The target was the stress-response A/B barrel domain-containing protein.

Target sequence: MELCLAINLRMEHHVYFWLNEDRQTDHDRVFFEKGIEALLLSPNVASSHWGKPAATPERTVTDHSFDYAISLKFDSIESHKSYQEGDPIHDEFISEFKEWWSKVLVMDLA

Starting minibinder sequence: SKSEEEIERELALSEDMKEMLREFVRRAEANPDPQLVYEYFAKVKERFGAGGIAMFNFMAAILREYKAIVERKRREAAQ

The two are predicted to dock like this:
Amino acid sequence: MELCLAINLRMEHHVYFWLNEDRQTDHDRVFFEKGIEALLLSPNVASSHWGKPAATPERTVTDHSFDYAISLKFDSIESHKSYQEGDPIHDEFISEFKEWWSKVLVMDLA
Amino acid sequence: SKSEEEIERELALSEDMKEMLREFVRRAEANPDPQLVYEYFAKVKERFGAGGIAMFNFMAAILREYKAIVERKRREAAQ
């Protein structure tokens, strides 16, 4: 019963990346973007989007200082756990890029 | 910084990678198993080195094919 409820609890996982100053070349950006594209193909991810800061007006509550963001939807908390632990493309993305960013911000909602 | 031609070469799958992808598809069609994804990720890293744009393009191709195979088999089983 509890497992069935956990499986049905939809959630969203939003991640904002600030890349190091020495990771800003055209090649670096293409490489990171290809990493994101592969990551978002994880079988644990129900749907996804990624982007760069949008050209919306700067407001006191607006933070456009990030380089990239991903938005992942999961059909359950269990799918999110499977994505975080033991997902081969997630493991590869972290292995390759963990030293590329100076800051990462995660916001999960349900 | 790299020329456009160099970046485009790095985006393309080599013929060896394409052959590995075909091998993967044959095996996954016969018996879908998430461990095949791990196996072929390890194969591409061992043969062509870790990192690089082409490696992630190969990994994306593997994931696309696996997802399509699993979804098709699930749909056929529901008919």
């Amino acid at each position: 019963m509890e497992l069935c409820l956990a499986i049905n609890l939809r959630m969203e996982h939003h991640v904002y990346f600030w890349l190091n100053e020495d990771r800003q070349t055209d090649h670096d950006r293409v490489f990171f973007e290809k990493g994101i594209e592969a990551l978002l193909l994880s079988p644990n991810v129900a749907s996804s989007h990624w982007g760069k800061p949008a050209a919306t007006p700067e407001r006191t509550v607006t933070d456009h200082s990030f380089d990239y963001a991903i938005s992942l939807k999961f059909d359950s908390i269990e799918s999110h756990k499977s994505y975080q632990e033991g997902d081969p493309i997630h493991d590869e993305f972290i292995s390759e890029f963990k030293e590329w960013w100076s800051k990462v911000l995660v916001m999960d909602l349900a | 910084s790299k020329s456009e031609e160099e970046i485009e070469r790095e985006l393309a799958l080599s013929e060896d990678m394409k052959e590995m992808l075909r091998e993967f598809v044959r095996r996954a069609e016969a018996n879908p198993d998430p461990q095949l994804v791990y196996e072929y990720f390890a194969k591409v890293k061992e043969r062509f080195g870790a990192g690089g744009i082409a490696m992630f393009n190969f990994m994306a191709a593997i994931l696309r094919e696996y997802k399509a195979i699993v979804e098709r088999k699930r749909r056929e089983a529901a008919q």

Nothing here was measured experimentally; all structures and effects on binding are computed predictions.

## Variant 1: position 51

Against the target, the variant with asparagine in place of Gly51 was predicted to perform better than the template, meaning the best design so far (here the starting one). Gly51, in a binder loop, had only grazed target Phe31 and Glu96, and asparagine made no stable contact. Binder Met55 gained contact with target Glu96, while binder Leu11 and Phe56 lost target Lys34 and Phe93, respectively. These contacts did not explain the gain. The change was carried forward.

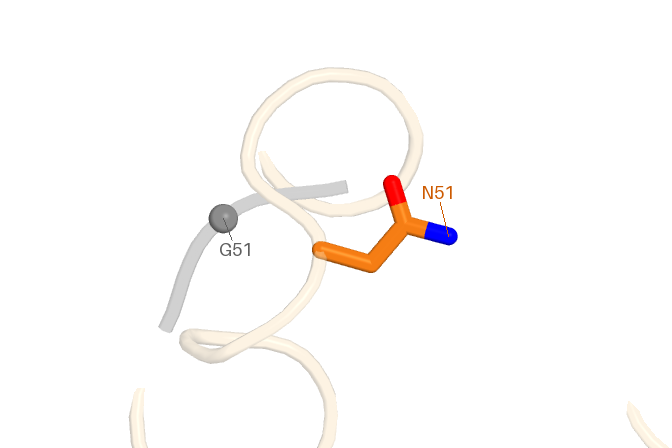
Asparagine (orange) in place of Gly51 (gray), with the old binder overlaid on the new pose; target residues, blue in close-ups, are too distant to appear. Only one of the repeated predictions is pictured each time, with dashes for its possible hydrogen bonds; a bond that most other predictions lack is treated as absent in the text.

## Variant 2: position 67

The predicted effect of phenylalanine in place of Lys67, judged against the template, was a large reduction in binding. Both side chains, in binder helix 4, lay against target Pro43, but binder Met55 lost contact with target Glu92. A rigid ring may have been hard to accommodate beside this target loop. The change was dropped.

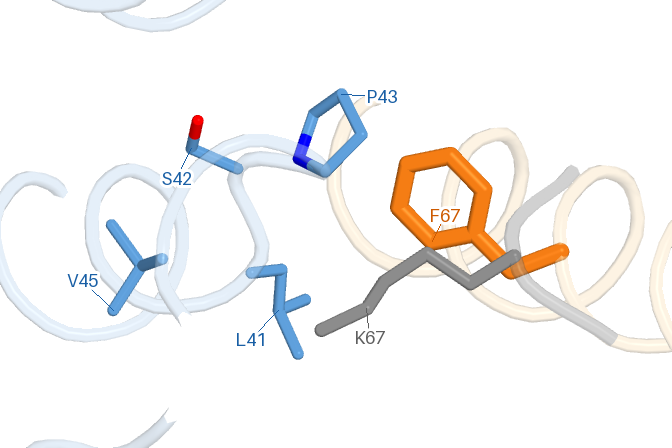
Phenylalanine in place of Lys67, with target Leu41, Ser42, Pro43 and Val45.

## Variant 3: position 67

The computed consequence of alanine in place of Lys67 was preserved binding. Alanine gave up the contact with target Pro43 at no evident cost, suggesting that phenylalanine had suffered from its bulk more than from the absence of lysine. The template kept Lys67.

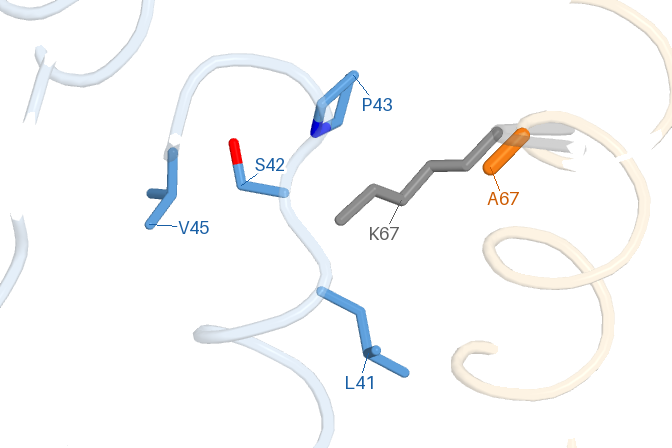
Alanine in place of Lys67, with target Leu41, Ser42, Pro43 and Val45.

## Variant 4: position 56

The variant with serine in place of Phe56 was predicted to perform far worse than the template. From binder helix 4, the ring had contacted target Phe31, Lys34, Gly35 and Ala38 in one helical stretch and Ile89, Glu92, Glu96 and Phe97 in another. With serine, the binder could not be reliably placed on the target. A small polar side chain presumably left the space between these helices unfilled. Phe56 was retained.

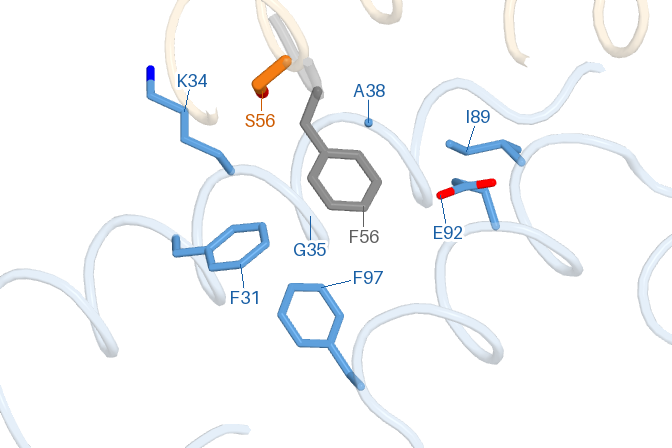
Serine in place of Phe56, overlaid on the template's pose, with target Phe31, Lys34, Gly35, Ala38, Ile89, Glu92 and Phe97.

## Variant 5: position 55

The modelled effect of phenylalanine in place of Met55 was an improvement in binding over the template. In binder helix 4, methionine had touched target Glu92 and Glu96, whereas the ring touched only Glu92. In binder helix 1, Ile7 now met target His27 and Val30, and Glu10 hydrogen-bonded to that histidine. Binder Tyr38 lost a hydrogen bond to the target Gly86 backbone, and binder Lys45 and Phe56 lost packing against target Glu92 and Ala38, respectively. The benefit may have come from reseating the binder. The change entered the template.

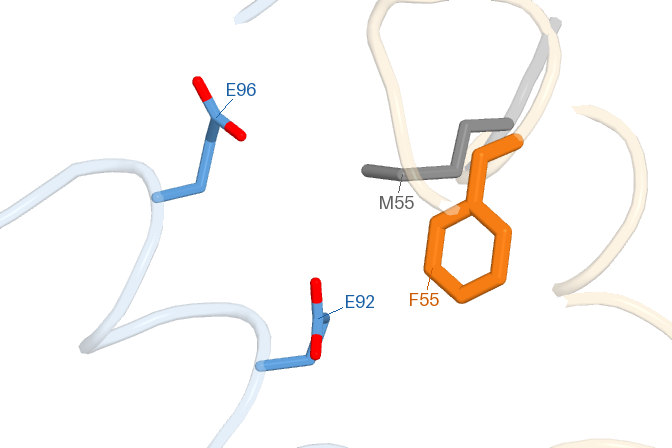
Phenylalanine in place of Met55, with target Glu92 and Glu96.

## Variant 6: position 60

The predicted consequence of proline in place of Ala60 was greatly weakened binding. Alanine had rested against target Glu37 and Ala38, and proline kept only Ala38. Despite gains elsewhere, binder Ile7 and Glu10 lost their new contacts. Proline lacks the amide hydrogen needed for helical hydrogen bonding and probably distorted binder helix 4. Ala60 stayed.

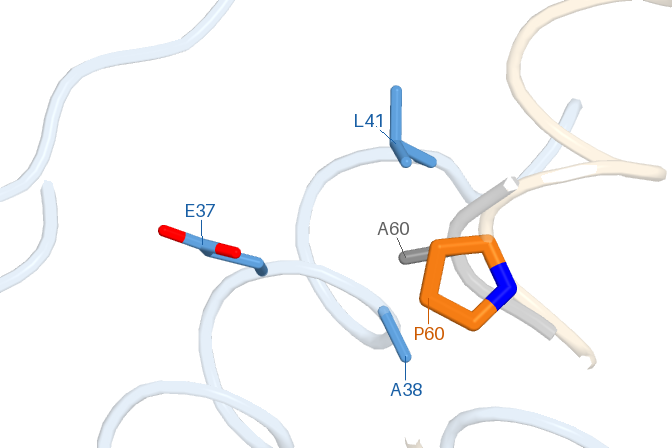
Proline in place of Ala60, with target Glu37, Ala38 and Leu41.

## Variant 7: position 37

With leucine in place of Val37, the binder was predicted to perform far worse than the template. Valine, in binder helix 3, had sat against target Pro43, which leucine scarcely brushed. Binder Pro34 also lost that proline, and binder Phe41 lost target Pro88 and Glu92, although contacts formed elsewhere. The longer side chain may have disturbed the fit of helix 3. The change was not kept.

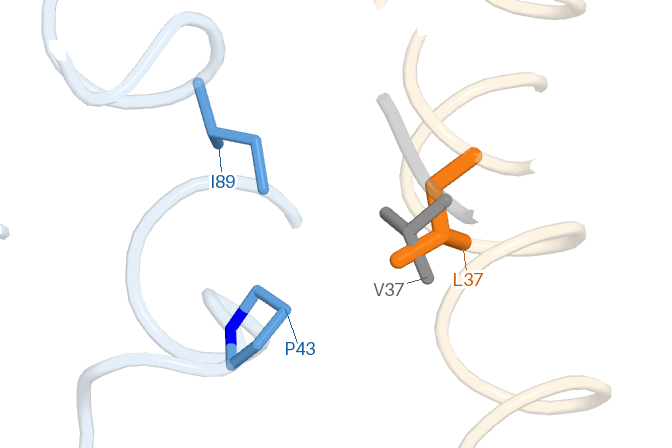
Leucine in place of Val37, with target Pro43 and Ile89.

## Variant 8: position 63

The computed effect of isoleucine in place of Leu63 was a large reduction in binding relative to the template. Leucine, in binder helix 4, had spanned a nonpolar patch of target Ala38, Leu41 and Ile89; isoleucine reached only Ile89. Binder Pro34 and Val37 also parted from target Pro43. Since the side chains are isomers, the penalty probably reflected shape, with isoleucine branching closer to the backbone. Leu63 was retained.

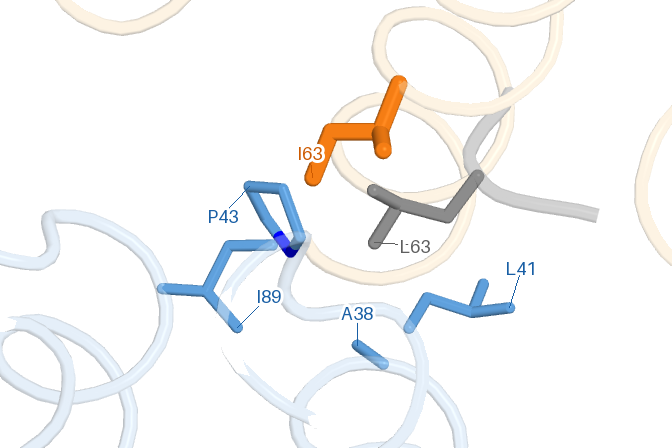
Isoleucine in place of Leu63, with target Ala38, Leu41, Pro43 and Ile89.

## Variant 9: position 41

The predicted consequence of glutamine in place of Phe41 was strengthened binding. The ring, in binder helix 3, had contacted target Pro88, Ile89 and Glu92. Glutamine touched only Pro88 but added a hydrogen bond to its backbone, while binder Lys45 and Tyr66 gained packing against target Glu92 and Pro43, respectively. An amide able to donate to a backbone carbonyl apparently suited this site better than broader aromatic contact. The change was carried forward.

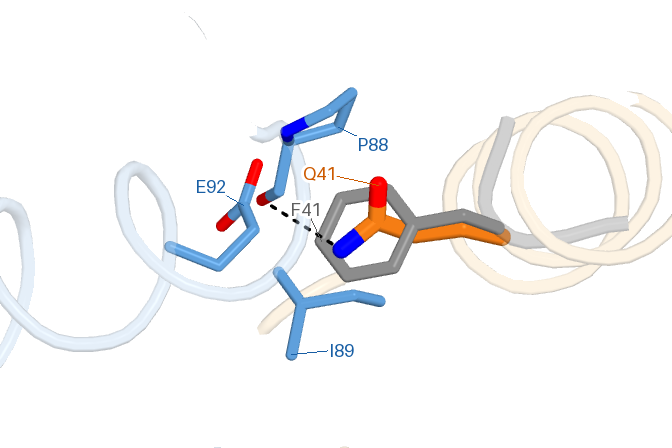
Glutamine in place of Phe41, with target Pro88, Ile89 and Glu92.

## Variant 10: position 45

The variant with arginine in place of Lys45 was predicted to perform on par with the template. In binder helix 3, arginine kept lysine's salt bridge to target Glu92 but not its packing, and binder Gln41 gained a hydrogen bond to the same glutamate. Either positive side chain seemed adequate. The template kept Lys45.

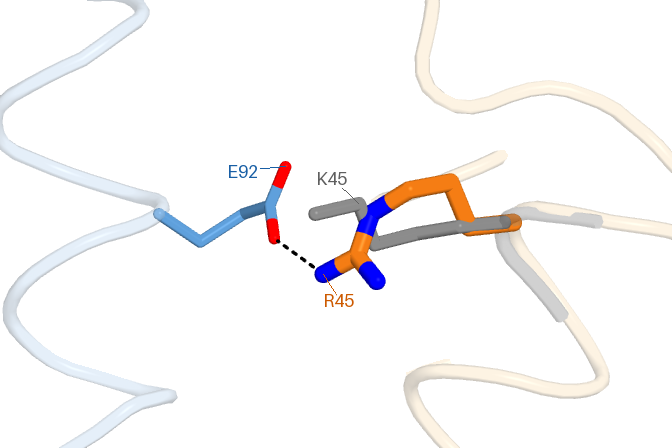
Arginine in place of Lys45, with target Glu92.

## Variant 11: position 57

The modelled effect of tryptophan in place of Asn57, judged against the template, was a reduction in binding. Asparagine, in binder helix 4, had both touched and hydrogen-bonded to target Lys34. Tryptophan lay against target Val30 and Lys34 without that bond, and binder Arg64 came near the like-charged lysine. Binder Ile7, Glu10 and Leu11 also lost contacts. Poorer polar pairing and displacement of binder helix 1 may both have contributed. The change was dropped.

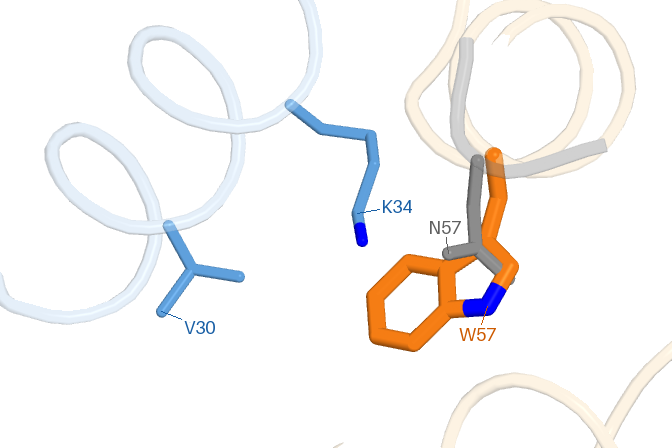
Tryptophan in place of Asn57, with target Val30 and Lys34.

## Variant 12: position 10

The computed consequence of glutamine in place of Glu10 was preserved binding. Glutamate, in binder helix 1, had hydrogen-bonded to target His27, whereas glutamine made only marginal contact. Neither the bond nor the charge appeared to matter much. The template was unchanged.

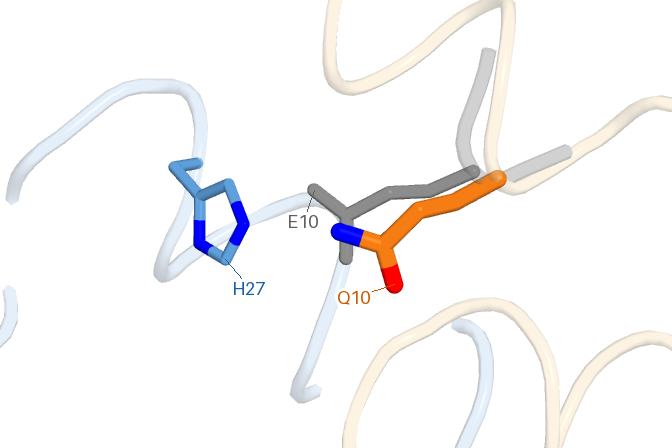
Glutamine in place of Glu10, with target His27.

## Variant 13: position 56

With lysine in place of Phe56, the binder was predicted to perform far worse than the template. The ring had been surrounded by target residues including Phe31, Gly35, Phe93 and Phe97, and no dependable arrangement of the complex emerged without it. Lysine is longer than serine and might have paired with target Glu92 or Glu96, yet neither replacement served, suggesting a need for nonpolar bulk. Phe56 stayed.

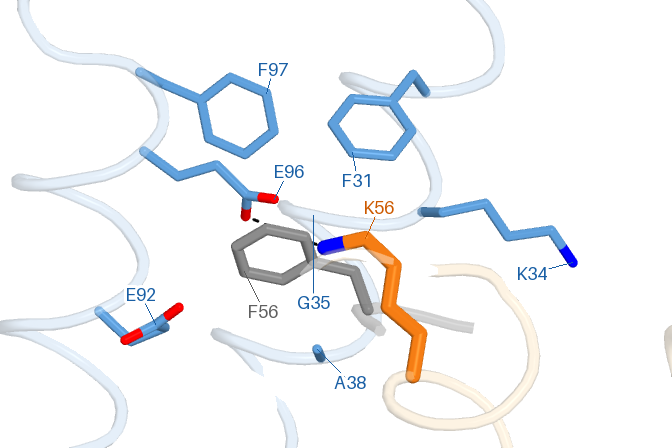
Lysine in place of Phe56, with target Phe31, Lys34, Gly35, Ala38, Glu92, Glu96 and Phe97.

## Variant 14: position 63

The predicted effect of phenylalanine in place of Leu63 was a large reduction in binding relative to the template. The ring kept leucine's contacts with target Ala38, Leu41 and Ile89 and added Ser42 and Pro43. However, binder Pro34 and Tyr66 lost target Pro43, and binder Arg64 lost its salt bridge to target Glu37. Together with the isoleucine result, this suggested a site matched to leucine's shape, where extra bulk displaced neighbours. The change was not kept.

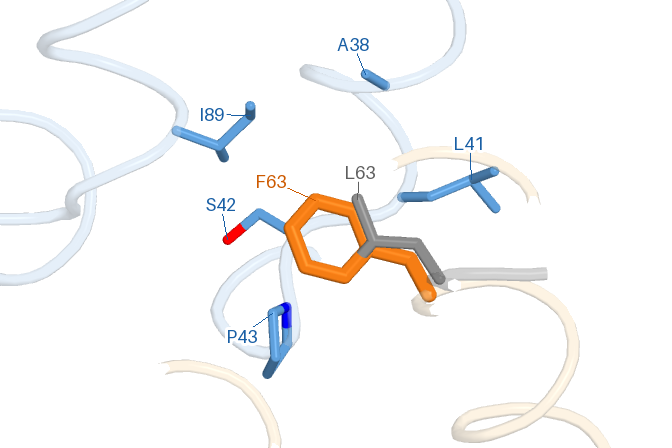
Phenylalanine in place of Leu63, with target Ala38, Leu41, Ser42, Pro43 and Ile89.

## Variant 15: position 53

The modelled consequence of proline in place of Ile53 was weakened binding. Isoleucine, early in binder helix 4, had covered target His27, Val30 and Phe31; proline reached only Phe31. Among other shifts, binder Asn57 lost its hydrogen bond to target Lys34. Proline's short reach or its constrained backbone could have been responsible. Ile53 was retained.

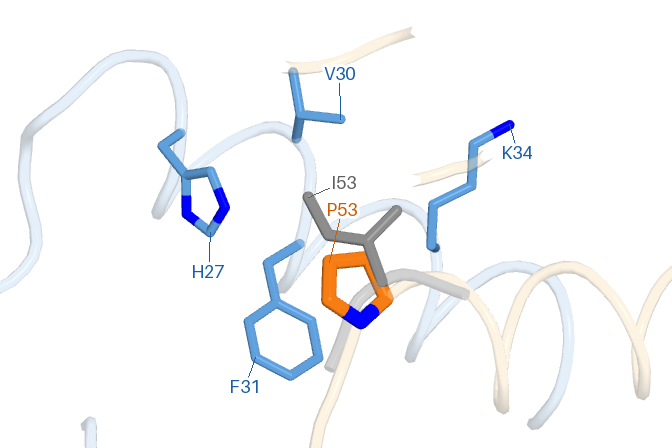
Proline in place of Ile53, with target His27, Val30, Phe31 and Lys34.

## Variant 16: position 66

The variant with tryptophan in place of Tyr66 was predicted to perform on par with the template. Both rings, in binder helix 4, leaned on target Pro43. Aromatic faces commonly pair well with proline, and the larger one seemed to add nothing. The template kept Tyr66.

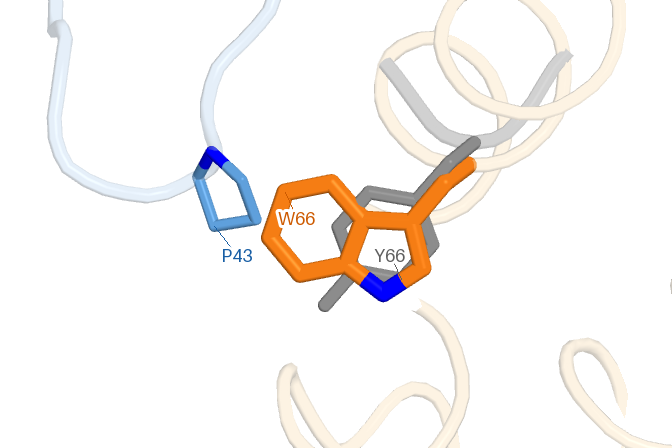
Tryptophan in place of Tyr66, with target Pro43.

## Variant 17: position 53

The computed effect of methionine in place of Ile53 on binding, judged against the template, was neutral. Methionine kept the contacts with target His27, Val30 and Phe31 and also reached Lys34. Set beside proline, this suggested that a helix-compatible nonpolar side chain of sufficient reach was enough. The change was not adopted.

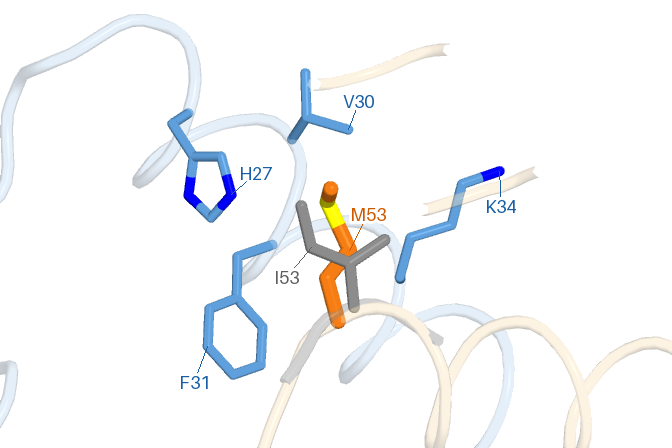
Methionine in place of Ile53, with target His27, Val30, Phe31 and Lys34.

## Final design and target preferences

The best design overall carried asparagine in place of Gly51, phenylalanine in place of Met55 and glutamine in place of Phe41. It was predicted to bind far better than the starting design, and its interface was modelled with confidence.

Final sequence: SKSEEEIERELALSEDMKEMLREFVRRAEANPDPQLVYEYQAKVKERFGANGIAFFNFMAAILREYKAIVERKRREAAQ

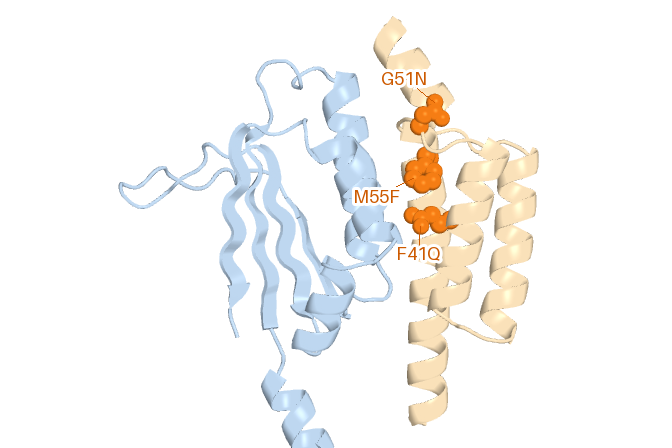
The final complex, with the target pale blue, the binder pale orange and the changed side chains of Gln41, Asn51 and Phe55 as orange spheres.

The predictions favored an interface built on binder helix 4, with the aromatic ring of Phe56 among target Phe31, Phe93 and Phe97, and binder Leu63 fitted to target Ala38, Leu41 and Ile89. On the same binder helix, they favored isoleucine or methionine at 53, phenylalanine over methionine at 55 and alanine over proline at 60. Facing target Pro43, compact valine suited binder position 37, and either tyrosine or tryptophan served at 66.

Around this core, the predictions favored amides with hydrogen-bonding partners: binder Gln41 for the target Pro88 backbone and binder Asn57 for target Lys34. Asparagine was also preferred at binder position 51, without lasting target contact. Lysine and arginine at 45 served equally opposite target Glu92, while the charges at binder positions 10 and 67 appeared dispensable.

The predictions disfavored small polar or positively charged replacements at binder position 56, isoleucine or phenylalanine at 63, proline at 53 or 60, and the bulkier side chains tried at 37, 57 and 67. A side chain's fit appeared to matter more than how much of the target it touched.